The surface this antibody covers on ElaA, a protein from Schleiferiaceae, combines a helix lined with glutamates, the strands beside it and several loops bearing lysine and arginine. The binder is an Fv, a pair of heavy and light variable domains, each numbered sequentially along its own chain.

The target sequence, possibly one domain of the protein: MLMIKEVYRFSELSAAKLYEILRIRNEIFVVEQQSVYNDTDGHDLKALHYTYWQEGELIAYSRILPRYTVYPLASIGRVCVRKPHRGQGFGRTLFSESLEILESTFGKQPIKIQAQLYLKTFYESFGFRSITDAYDDCGILHVDMVKD

The starting design: VH: QVQLTESGPGLVAPSQSLSITCTVSGFSLASSGIHWVRQPPGKGLEWLVVIIRETLPLYNSALKSRLSISKDNSKSQVFLKMNSLQTDDTAMYYCARLGSDDYWGQGTTLTVSS VL: DIELTQSPATLSVTPGDSVSLSCRASQSAGDSLHWYQQKSHESPRLLIKYANELESGIPSRFSGSGSGTDFTLSINSVETEDFGMYFCQQAYLPPLTFGGGTKLEIK

In silico complex, binder last:
Amino acid sequence: MLMIKEVYRFSELSAAKLYEILRIRNEIFVVEQQSVYNDTDGHDLKALHYTYWQEGELIAYSRILPRYTVYPLASIGRVCVRKPHRGQGFGRTLFSESLEILESTFGKQPIKIQAQLYLKTFYESFGFRSITDAYDDCGILHVDMVKD
Amino acid sequence: QVQLTESGPGLVAPSQSLSITCTVSGFSLASSGIHWVRQPPGKGLEWLVVIIRETLPLYNSALKSRLSISKDNSKSQVFLKMNSLQTDDTAMYYCARLGSDDYWGQGTTLTVSS
Amino acid sequence: DIELTQSPATLSVTPGDSVSLSCRASQSAGDSLHWYQQKSHESPRLLIKYANELESGIPSRFSGSGSGTDFTLSINSVETEDFGMYFCQQAYLPPLTFGGGTKLEIK
């Protein structure tokens, strides 16, 4: 089954592709996780948007941000895989490739993430380490992590 | 020792295509982004593209319709193509690994002239 | 696109002088602004990264400052090997644009 991977600057997104990106984020982070927050936080304009498409469907996504956007450090966020496609390694591949895109585009540098606590070991496997204790953010436990 | 070397045709007629190759050594091409930058004679530097994986490029939007880039990790080579050449495409073309450990090739001169 | 405007276009100095080169961005580049030196017939060489971080192997007489839209490269006590072109480059928002350059030449 053909997987198409694309990276976009905001200005390269058609209205239809932007709609699909916002839809997967809303479905997963707001609806599925039952977490009320404003997902469109104003940083999408400066981001690289990394997408996996399968048979025209957006199945996985991450948002890659340069320094001094969300944090003083560069970051990767909104990492998600659509529910029917989970358990097939797409999450690991997506995150690994997002690290490569960030480094290749903006240069090698420290990276900060806000990780859901249950994924702490997953991110540690990429060299991230915790820099906070666990804390509640909109009903879900999180930890901040940095990769040097 | 990290090294990048460009090779290209030197002289090309207007309306034809450029094809130039960047050959790298001393690092893994698979794990590195390679950038192309050009410099017209006596002028500044213009960023063209970065290729991150075999087929994952970010192009300069002003030139995107005329550029394509690919790489062959087994040959340690990156290939840049530019279509519909005009005389103002005359420049030195560099490939580079940019970031915390910058490395540039020596460049290859392209002259677009009838 | 973020446009970078460098000034002055040419700066004529005597070895031992201290100089400052300006780079202004059309919109904020945060601190993601790099400085390159290019000598005649050579490839560019990275001097300063992230506005103020000196690249390994670069003499301490070079320094950088600024953030947002206004950036400065300073050379304390110019040496004869410093003459050439200086370019700023932003790495905040692709395309990764360069400034037009400042030529540092002997008076």
């Amino acid at each position: 089954m053909l997987m198409i991977k694309e990276v976009y600057r905001f200005s390269e997104l058609s209205a239809a592709k932007l709609y699909e990106i916002l839809r997967i984020r809303n479905e997963i982070f707001v609806v599925e996780q039952q977490s009320v927050y404003n997902d469109t936080d104003g940083h999408d304009l400066k981001a690289l948007h990394y997408t996996y498409w399968q048979e025209g469907e957006l199945i996985a996504y991450s948002r890659i941000l340069p320094r001094y956007t969300v944090y003083p450090l560069a970051s990767i966020g909104r990492v998600c895989v659509r529910k029917p496609h989970r358990g097939q390694g797409f999450g690991r591949t997506l995150f690994s490739e997002s690290l490569e895109i960030l480094e290749s585009t903006f240069g090698k540098q420290p990276i900060k993430i806000q990780a859901q606590l249950y994924l702490k070991t997953f991110y540690e496997s990429f060299g991230f380490r915790s820099i906070t204790d666990a804390y509640d953010d909109c009903g879900i436990l999180h930890v901040d992590m940095v990769k040097d | 020792q990290v090294q990048l070397t460009e090779s290209g045709p030197g002289l090309v007629a207007p309306s034809q295509s450029l094809s130039i190759t960047c050959t790298v050594s001393g690092f893994s091409l698979a794990s590195s982004g390679i950038h192309w930058v050009r410099q017209p004679p006596g002028k500044g530097l213009e960023w063209l593209v970065v290729i991150i994986r075999e087929t994952l490029p970010l192009y300069n939007s002003a030139l995107k319709s005329r550029l394509s880039i690919s790489k062959d990790n087994s040959k340690s080579q990156v290939f840049l193509k530019m279509n519909s050449l005009q005389t103002d495409d005359t420049a030195m073309y560099y490939c580079a690994r940019l970031g915390s450990d910058d490395y540039w090739g020596q460049g290859t001169t392209l002259t677009v002239s009838s | 696109d973020i446009e970078l405007t460098q000034s002055p276009a040419t700066l004529s100095v005597t070895p031992g002088d201290s100089v400052s080169l300006s780079c202004r961005a059309s919109q904020s580049a945060g601190d993601s602004l790099h400085w390159y030196q290019q000598k005649s017939h050579e490839s560019p060489r990275l001097l300063i990264k992230y506005a103020n971080e000196l690249e390994s192997g670069i003499p301490s007489r070079f320094s950088g400052s600024g953030s947002g839209t206004d950036f400065t490269l300073s050379i304390n006590s110019v040496e004869t090997e410093d003459f050439g072109m200086y370019f700023c480059q932003q790495a905040y928002l692709p395309p990764l644009t360069f400034g037009g350059g400042t030529k540092l030449e002997i008076k």

All structures and outcomes here are computed: each verdict rests on how a predicted interface is rated, with no laboratory measurement behind it.

At the start, heavy Gly33 and His35 hydrogen-bond to the target's helix at Ser104, while CDR-H2 stretches from that helix across the strands. The light chain meets the target's Pro66–Tyr68 loop and the helix end around Phe106. Binder residues are marked heavy or light throughout. Each variant is built on the baseline, the best design so far, and compared with it.

Heavy p.Ser32Tyr/p.Glu54Asp, in CDR-H1 and CDR-H2, is predicted to destabilize the complex. Heavy Ser32 only grazes the target's Ser104, tyrosine finds no lasting contact, and neither acid at heavy 54 engages the target. The losses are next door: heavy Gly33 gives up its bond to Ser104 and heavy Arg53 its salt bridge to Glu97, although light Pro94 gains packing on Thr105. The substitutions may unsettle their loops.

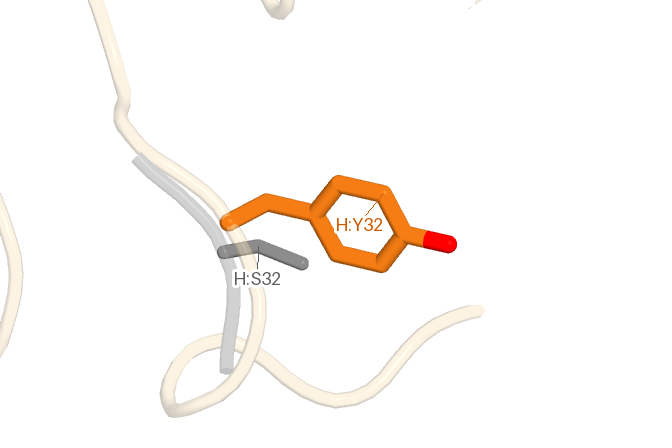
Heavy p.Ser32Tyr, with the old side chain gray and the new one orange; target residues, blue in these close-ups, are too distant to appear here. Dashes in these pictures mark polar contacts in a single prediction; the text counts only contacts that most of the models share.

Light p.Tyr92His/p.Leu96Phe, both in CDR-L3, is predicted to stabilize the complex. Histidine keeps the tyrosine's packing on the target's Pro66, lets go of Lys46 and adds a hydrogen bond to the Arg67 backbone. Where leucine hardly reaches Thr105, the larger phenylalanine rests against both Thr105 and Phe106, plausibly filling spare room at the helix end. Light Pro94 also settles on Arg9, while light Tyr50 loses its bond to the Phe106 backbone. The credit cannot be divided, and both substitutions enter the baseline.

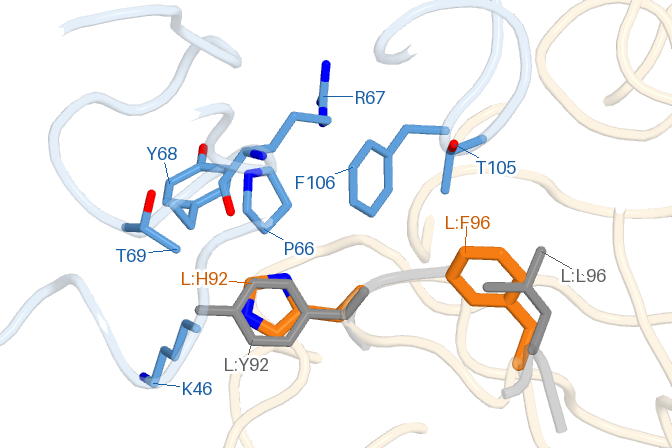
Light p.Tyr92His/p.Leu96Phe with the target's Lys46, Pro66, Arg67, Thr105 and Phe106.

Heavy p.Leu58Val with light p.Tyr50His is predicted to destabilize the complex severely, and the model cannot place the binder with confidence. In the baseline, heavy Leu58 in CDR-H2 lies against the target's Leu48, and light Tyr50 in CDR-L2 against Arg67. Both replacements are smaller and might fall short of those partners, but there are no reliable new contacts to check.

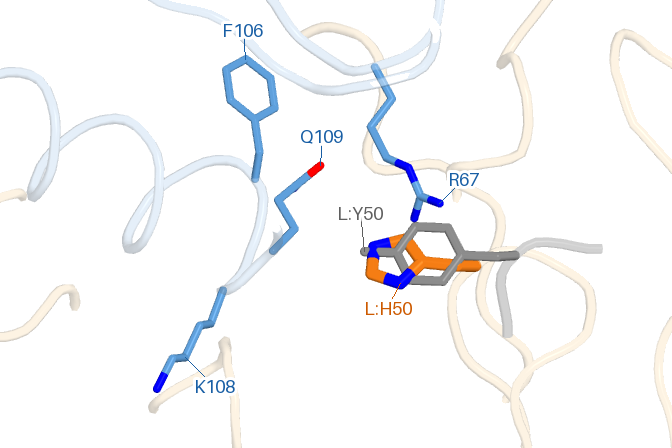
Light p.Tyr50His near the target's Arg67, Phe106 and Gln109.

For heavy p.Gly33Asn/p.Ile52Asn, the prediction is a large destabilization, with no trustworthy binding arrangement. Heavy Gly33 normally bonds to the target's Ser104 through its backbone, and heavy Ile52 in CDR-H2 covers Ile101 and Ser104. One asparagine could crowd that close approach, while the other puts a polar amide against a hydrophobic side chain. Either might be responsible.

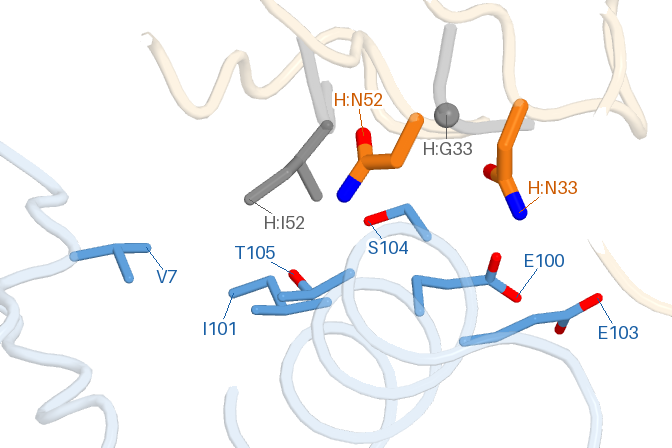
Heavy p.Gly33Asn/p.Ile52Asn beside the target's Glu100, Ile101, Ser104 and Thr105.

Heavy p.Ser32Met/p.Arg53His leaves predicted stability about the same. Methionine skims the target's Ser104 just as serine does. Histidine keeps the arginine's packing on Glu97 but gives up the salt bridges to Glu97 and Glu100, while light Tyr50 recovers its bond to Phe106. Those charge pairs may be worth less than they appear, as is common where water competes for them. The baseline stays.

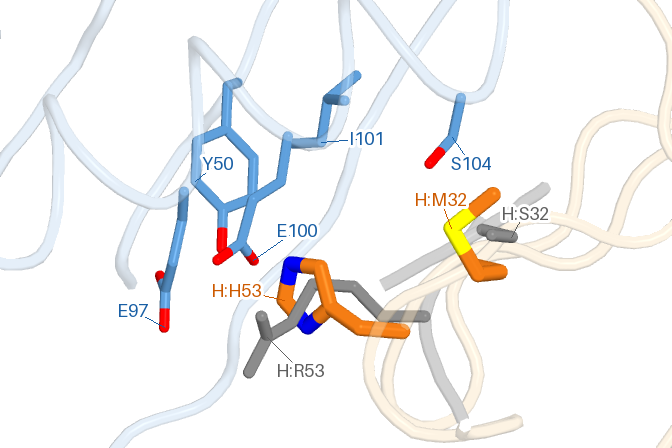
Heavy p.Ser32Met/p.Arg53His with the target's Glu97, Glu100 and Ser104.

Combining heavy p.Ser31Ile with light p.His92Phe is predicted to destabilize the complex sharply. In CDR-H1, isoleucine packs against the target's Glu100, where serine merely brushes Ser104. Phenylalanine touches Pro66 and Thr69 but cannot make the histidine's hydrogen bond to Arg67. Losing that bond, or setting a greasy group against a glutamate, could explain the result. Light Tyr50 regains its Phe106 bond here too, without rescuing the variant.

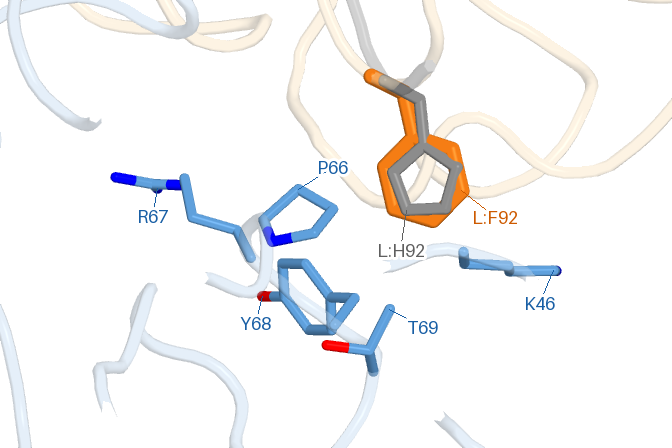
Light p.His92Phe among the target's Pro66, Arg67 and Thr69.

With heavy p.Pro57Ala/p.Leu98Gly, the model predicts a stabilized complex. Alanine in CDR-H2 just reaches the target's Val7, whereas proline has no persistent contact. Glycine in CDR-H3 drops the leucine's faint touch on Gly107. These contacts do not explain the gain, though both substitutions allow more backbone freedom and might help the loops settle. The pair is carried forward into the baseline.

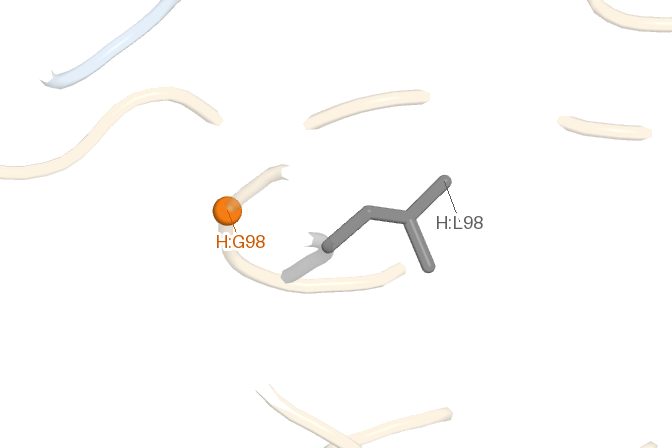
Heavy p.Leu98Gly, with no target residue near enough to be shown.

Heavy p.Ser32Leu/p.Gly33His, two neighbors in CDR-H1, is predicted to destabilize the complex. Leucine loses the serine's light contact with the target's Ser104. Histidine replaces the glycine's backbone bond with packing and hydrogen bonds to Glu103 and Ser104, and heavy Leu58 picks up Thr105. The added contacts look attractive, but making room for a ring so near the helix may cost more than they return.

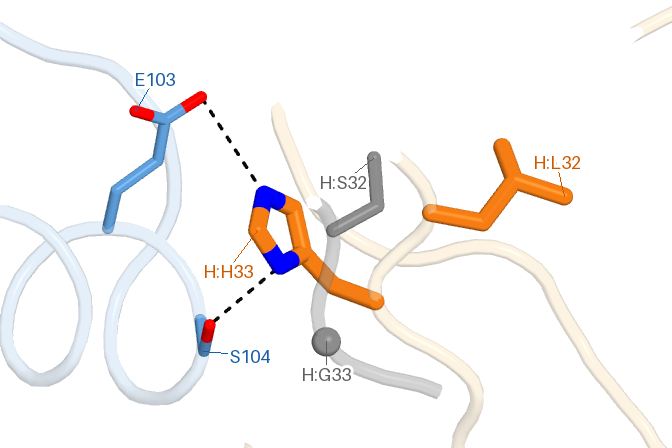
Heavy p.Ser32Leu/p.Gly33His facing the target's Glu103 and Ser104.

Heavy p.Gly33Gln with light p.Tyr50Trp is predicted to destabilize the complex strongly. Glutamine leans on the target's Ser104, and the glycine's backbone hydrogen bond is gone. Tryptophan preserves the tyrosine's packing on Arg67 and extends to Gln109. Since the light chain keeps its contact, suspicion falls on heavy 33.

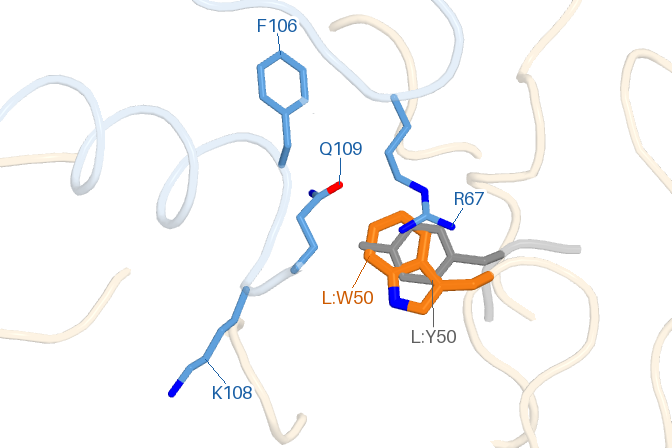
Light p.Tyr50Trp with the target's Arg67, Phe106 and Gln109.

A large destabilization is predicted for heavy p.Gly33Val/p.Leu58Met, whose position on the target is uncertain. Branched valine may obstruct the glycine's approach to the target's Ser104. Methionine is hydrophobic like leucine, but longer and more flexible, and may fit Leu48 less well. Without a dependable structure, both ideas remain conjecture.

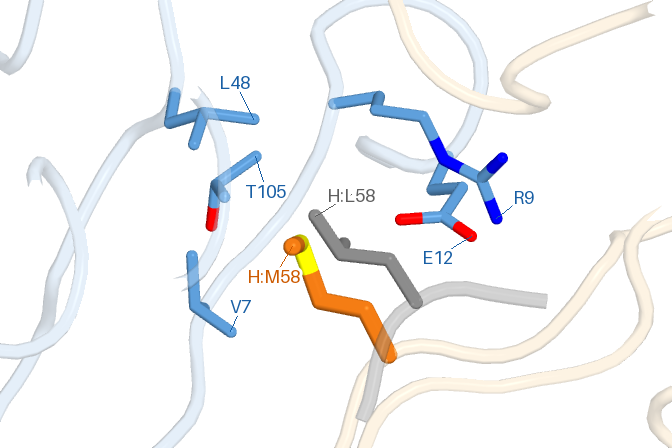
Heavy p.Leu58Met near the target's Val7, Leu48 and Thr105.

Heavy p.Gly33His/p.Leu58Tyr is predicted to destabilize the complex severely and yields no confident placement. The affected baseline contacts are again with the target's Ser104 and Leu48. The same histidine does less harm when paired with leucine at heavy 32, which suggests that a bulky tyrosine at heavy 58 adds trouble of its own.

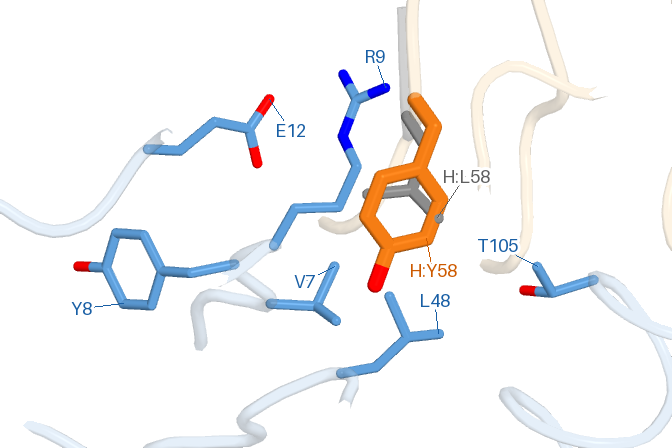
Heavy p.Leu58Tyr laid onto the earlier design's pose, near the target's Val7, Arg9 and Leu48.

Light p.Ser32Glu/p.Pro95Asp, in CDR-L1 and CDR-L3, destabilizes the predicted complex. Glutamate packs on the target's Arg67 and aspartate forms a salt bridge with Arg9, partners that the original serine and proline scarcely touch. However, heavy His35 loses its hydrogen bond to the Ser104 backbone. Acids suit these arginines in principle, but engaging them, or removing the proline's constraint, may shift the binder against the helix.

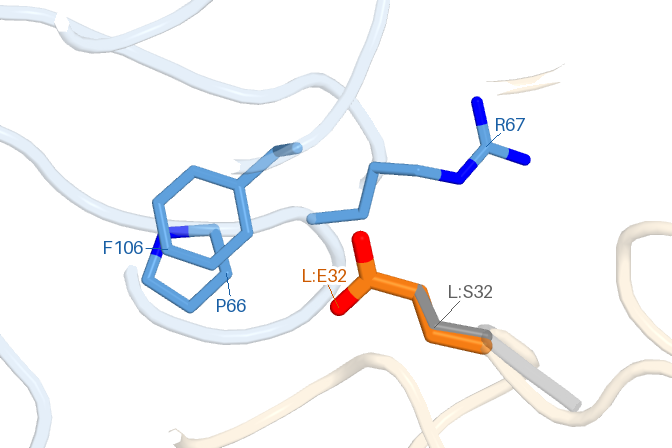
Light p.Ser32Glu beside the target's Pro66, Arg67 and Phe106.

Heavy p.Leu56Tyr with light p.Phe96Leu is predicted to destabilize the complex greatly. Heavy Leu56 in CDR-H2 nestles among the target's Glu6, Val7, Tyr50 and Ile101. Tyrosine swaps Glu6 for Lys5 and adds hydrogen bonds to the target's Tyr50 and Glu97, while heavy His35 and Arg53 gain packing on Thr105 and Glu100, respectively. Back at leucine, light 96 loses Phe106 and only grazes Thr105. That fits a useful role for phenylalanine, though the larger residue at heavy 56 may share the blame.

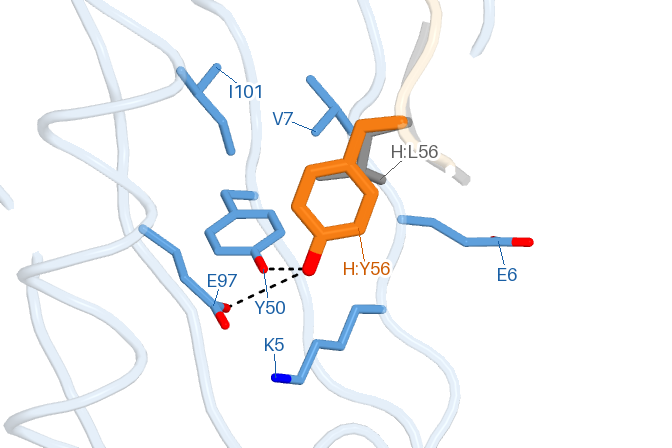
Heavy p.Leu56Tyr among the target's Lys5, Val7, Tyr50, Glu97 and Ile101.

Heavy p.Gly99Ser with light p.Tyr50Trp makes no appreciable difference to predicted stability, so the baseline holds. Neither glycine nor serine at this CDR-H3 position has a steady target contact. Tryptophan again lies against the target's Arg67 and Gln109. Its apparent harmlessness here points to heavy p.Gly33Gln as the likely culprit in their earlier pairing.

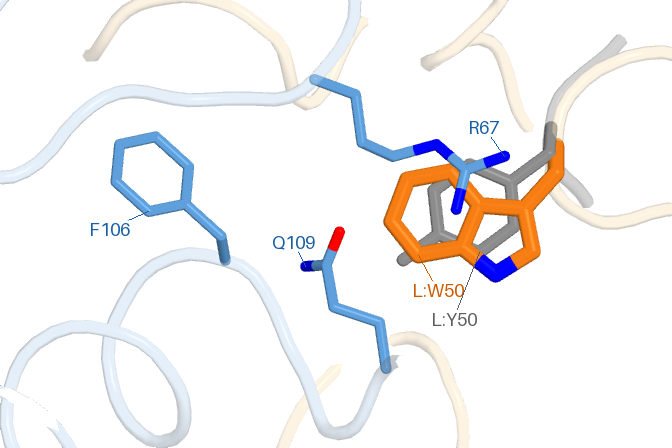
Light p.Tyr50Trp alongside the target's Arg67, Phe106 and Gln109.

Predicted stability is essentially unchanged by heavy p.Arg53Gly/p.Tyr59Met, both in CDR-H2, and neither is kept. Glycine gives up the arginine's packing and salt bridges but bonds to the target's Glu100 through its backbone, and heavy Leu58 gains Thr105. Methionine retains the tyrosine's hydrogen bond to Arg9, as expected for a bond made by the binder's main chain. Once more, the charge at heavy 53 seems dispensable.

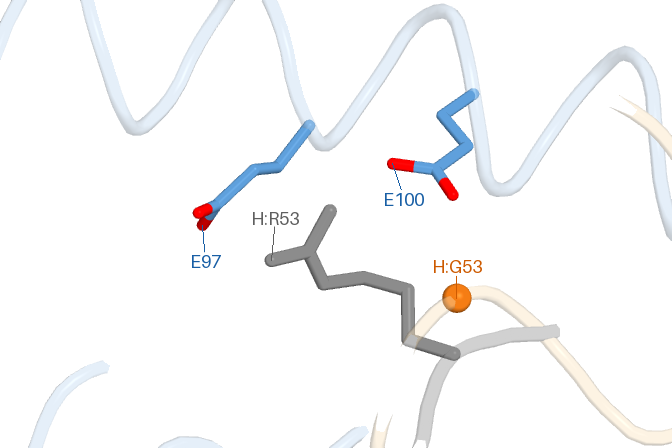
Heavy p.Arg53Gly opposite the target's Glu97 and Glu100.

Heavy p.Gly98Ile with light p.Gly30Ser is predicted to be roughly neutral, leaving the baseline in place. Isoleucine, like glycine, makes no sustained target contact. Serine in CDR-L1 turns a glancing touch on the target's Tyr68 into packing, while light Pro94 loses a backbone bond to Arg9. Bulk seems acceptable at heavy 98, so the earlier gain probably has more to it than removing a large side chain.

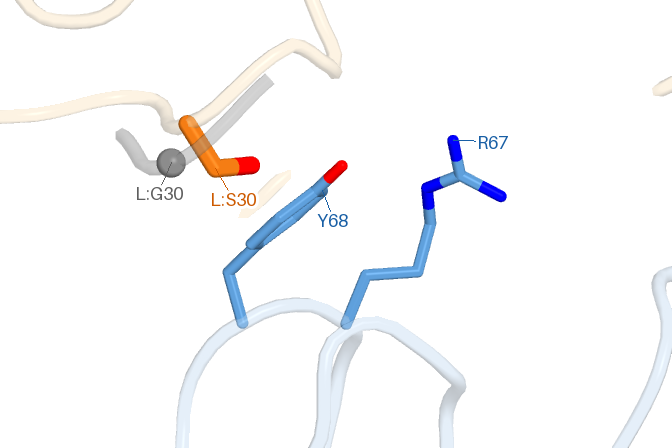
Light p.Gly30Ser next to the target's Arg67 and Tyr68.

The best design overall carries heavy p.Pro57Ala/p.Leu98Gly and light p.Tyr92His/p.Leu96Phe. It is predicted to form a far more stable complex than the starting design, with a confidently modelled interface.

Its sequences: VH: QVQLTESGPGLVAPSQSLSITCTVSGFSLASSGIHWVRQPPGKGLEWLVVIIRETLALYNSALKSRLSISKDNSKSQVFLKMNSLQTDDTAMYYCARGGSDDYWGQGTTLTVSS VL: DIELTQSPATLSVTPGDSVSLSCRASQSAGDSLHWYQQKSHESPRLLIKYANELESGIPSRFSGSGSGTDFTLSINSVETEDFGMYFCQQAHLPPFTFGGGTKLEIK

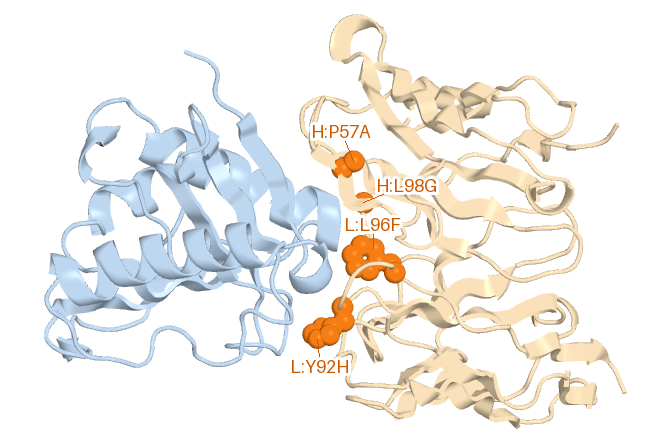
The final complex, with the target pale blue, the binder pale orange and side chains that differ from the start as orange spheres.

On this target, the predictions favor a close approach to Ser104, with glycine at heavy 33 and the hydrogen bond from heavy His35 intact. They favor aliphatic side chains at heavy Ile52, Leu56 and Leu58 over the patch formed by the target's Val7, Leu48, Tyr50 and Ile101. In the light chain, they favor phenylalanine at 96 against Thr105 and Phe106, a large aromatic at 50 against Arg67, and histidine at 92 beside Pro66, although its bond to Arg67 is absent from the final model. Light Asp31 and heavy Lys64 form salt bridges with Arg67 and Glu12, but their importance is untested. Heavy 53 and 59 appear tolerant, and alanine at heavy 57 with glycine at 98 helps for reasons the contacts leave open.

The predictions argue against any of the side chains tried at heavy 33, against replacing heavy Leu58, and against adding acids at light 32 and 95 together. Because substitutions always come in pairs, these preferences are inferences. Several variants gain hydrogen bonds or a salt bridge and still fare worse, so a new contact is best weighed against what it disturbs.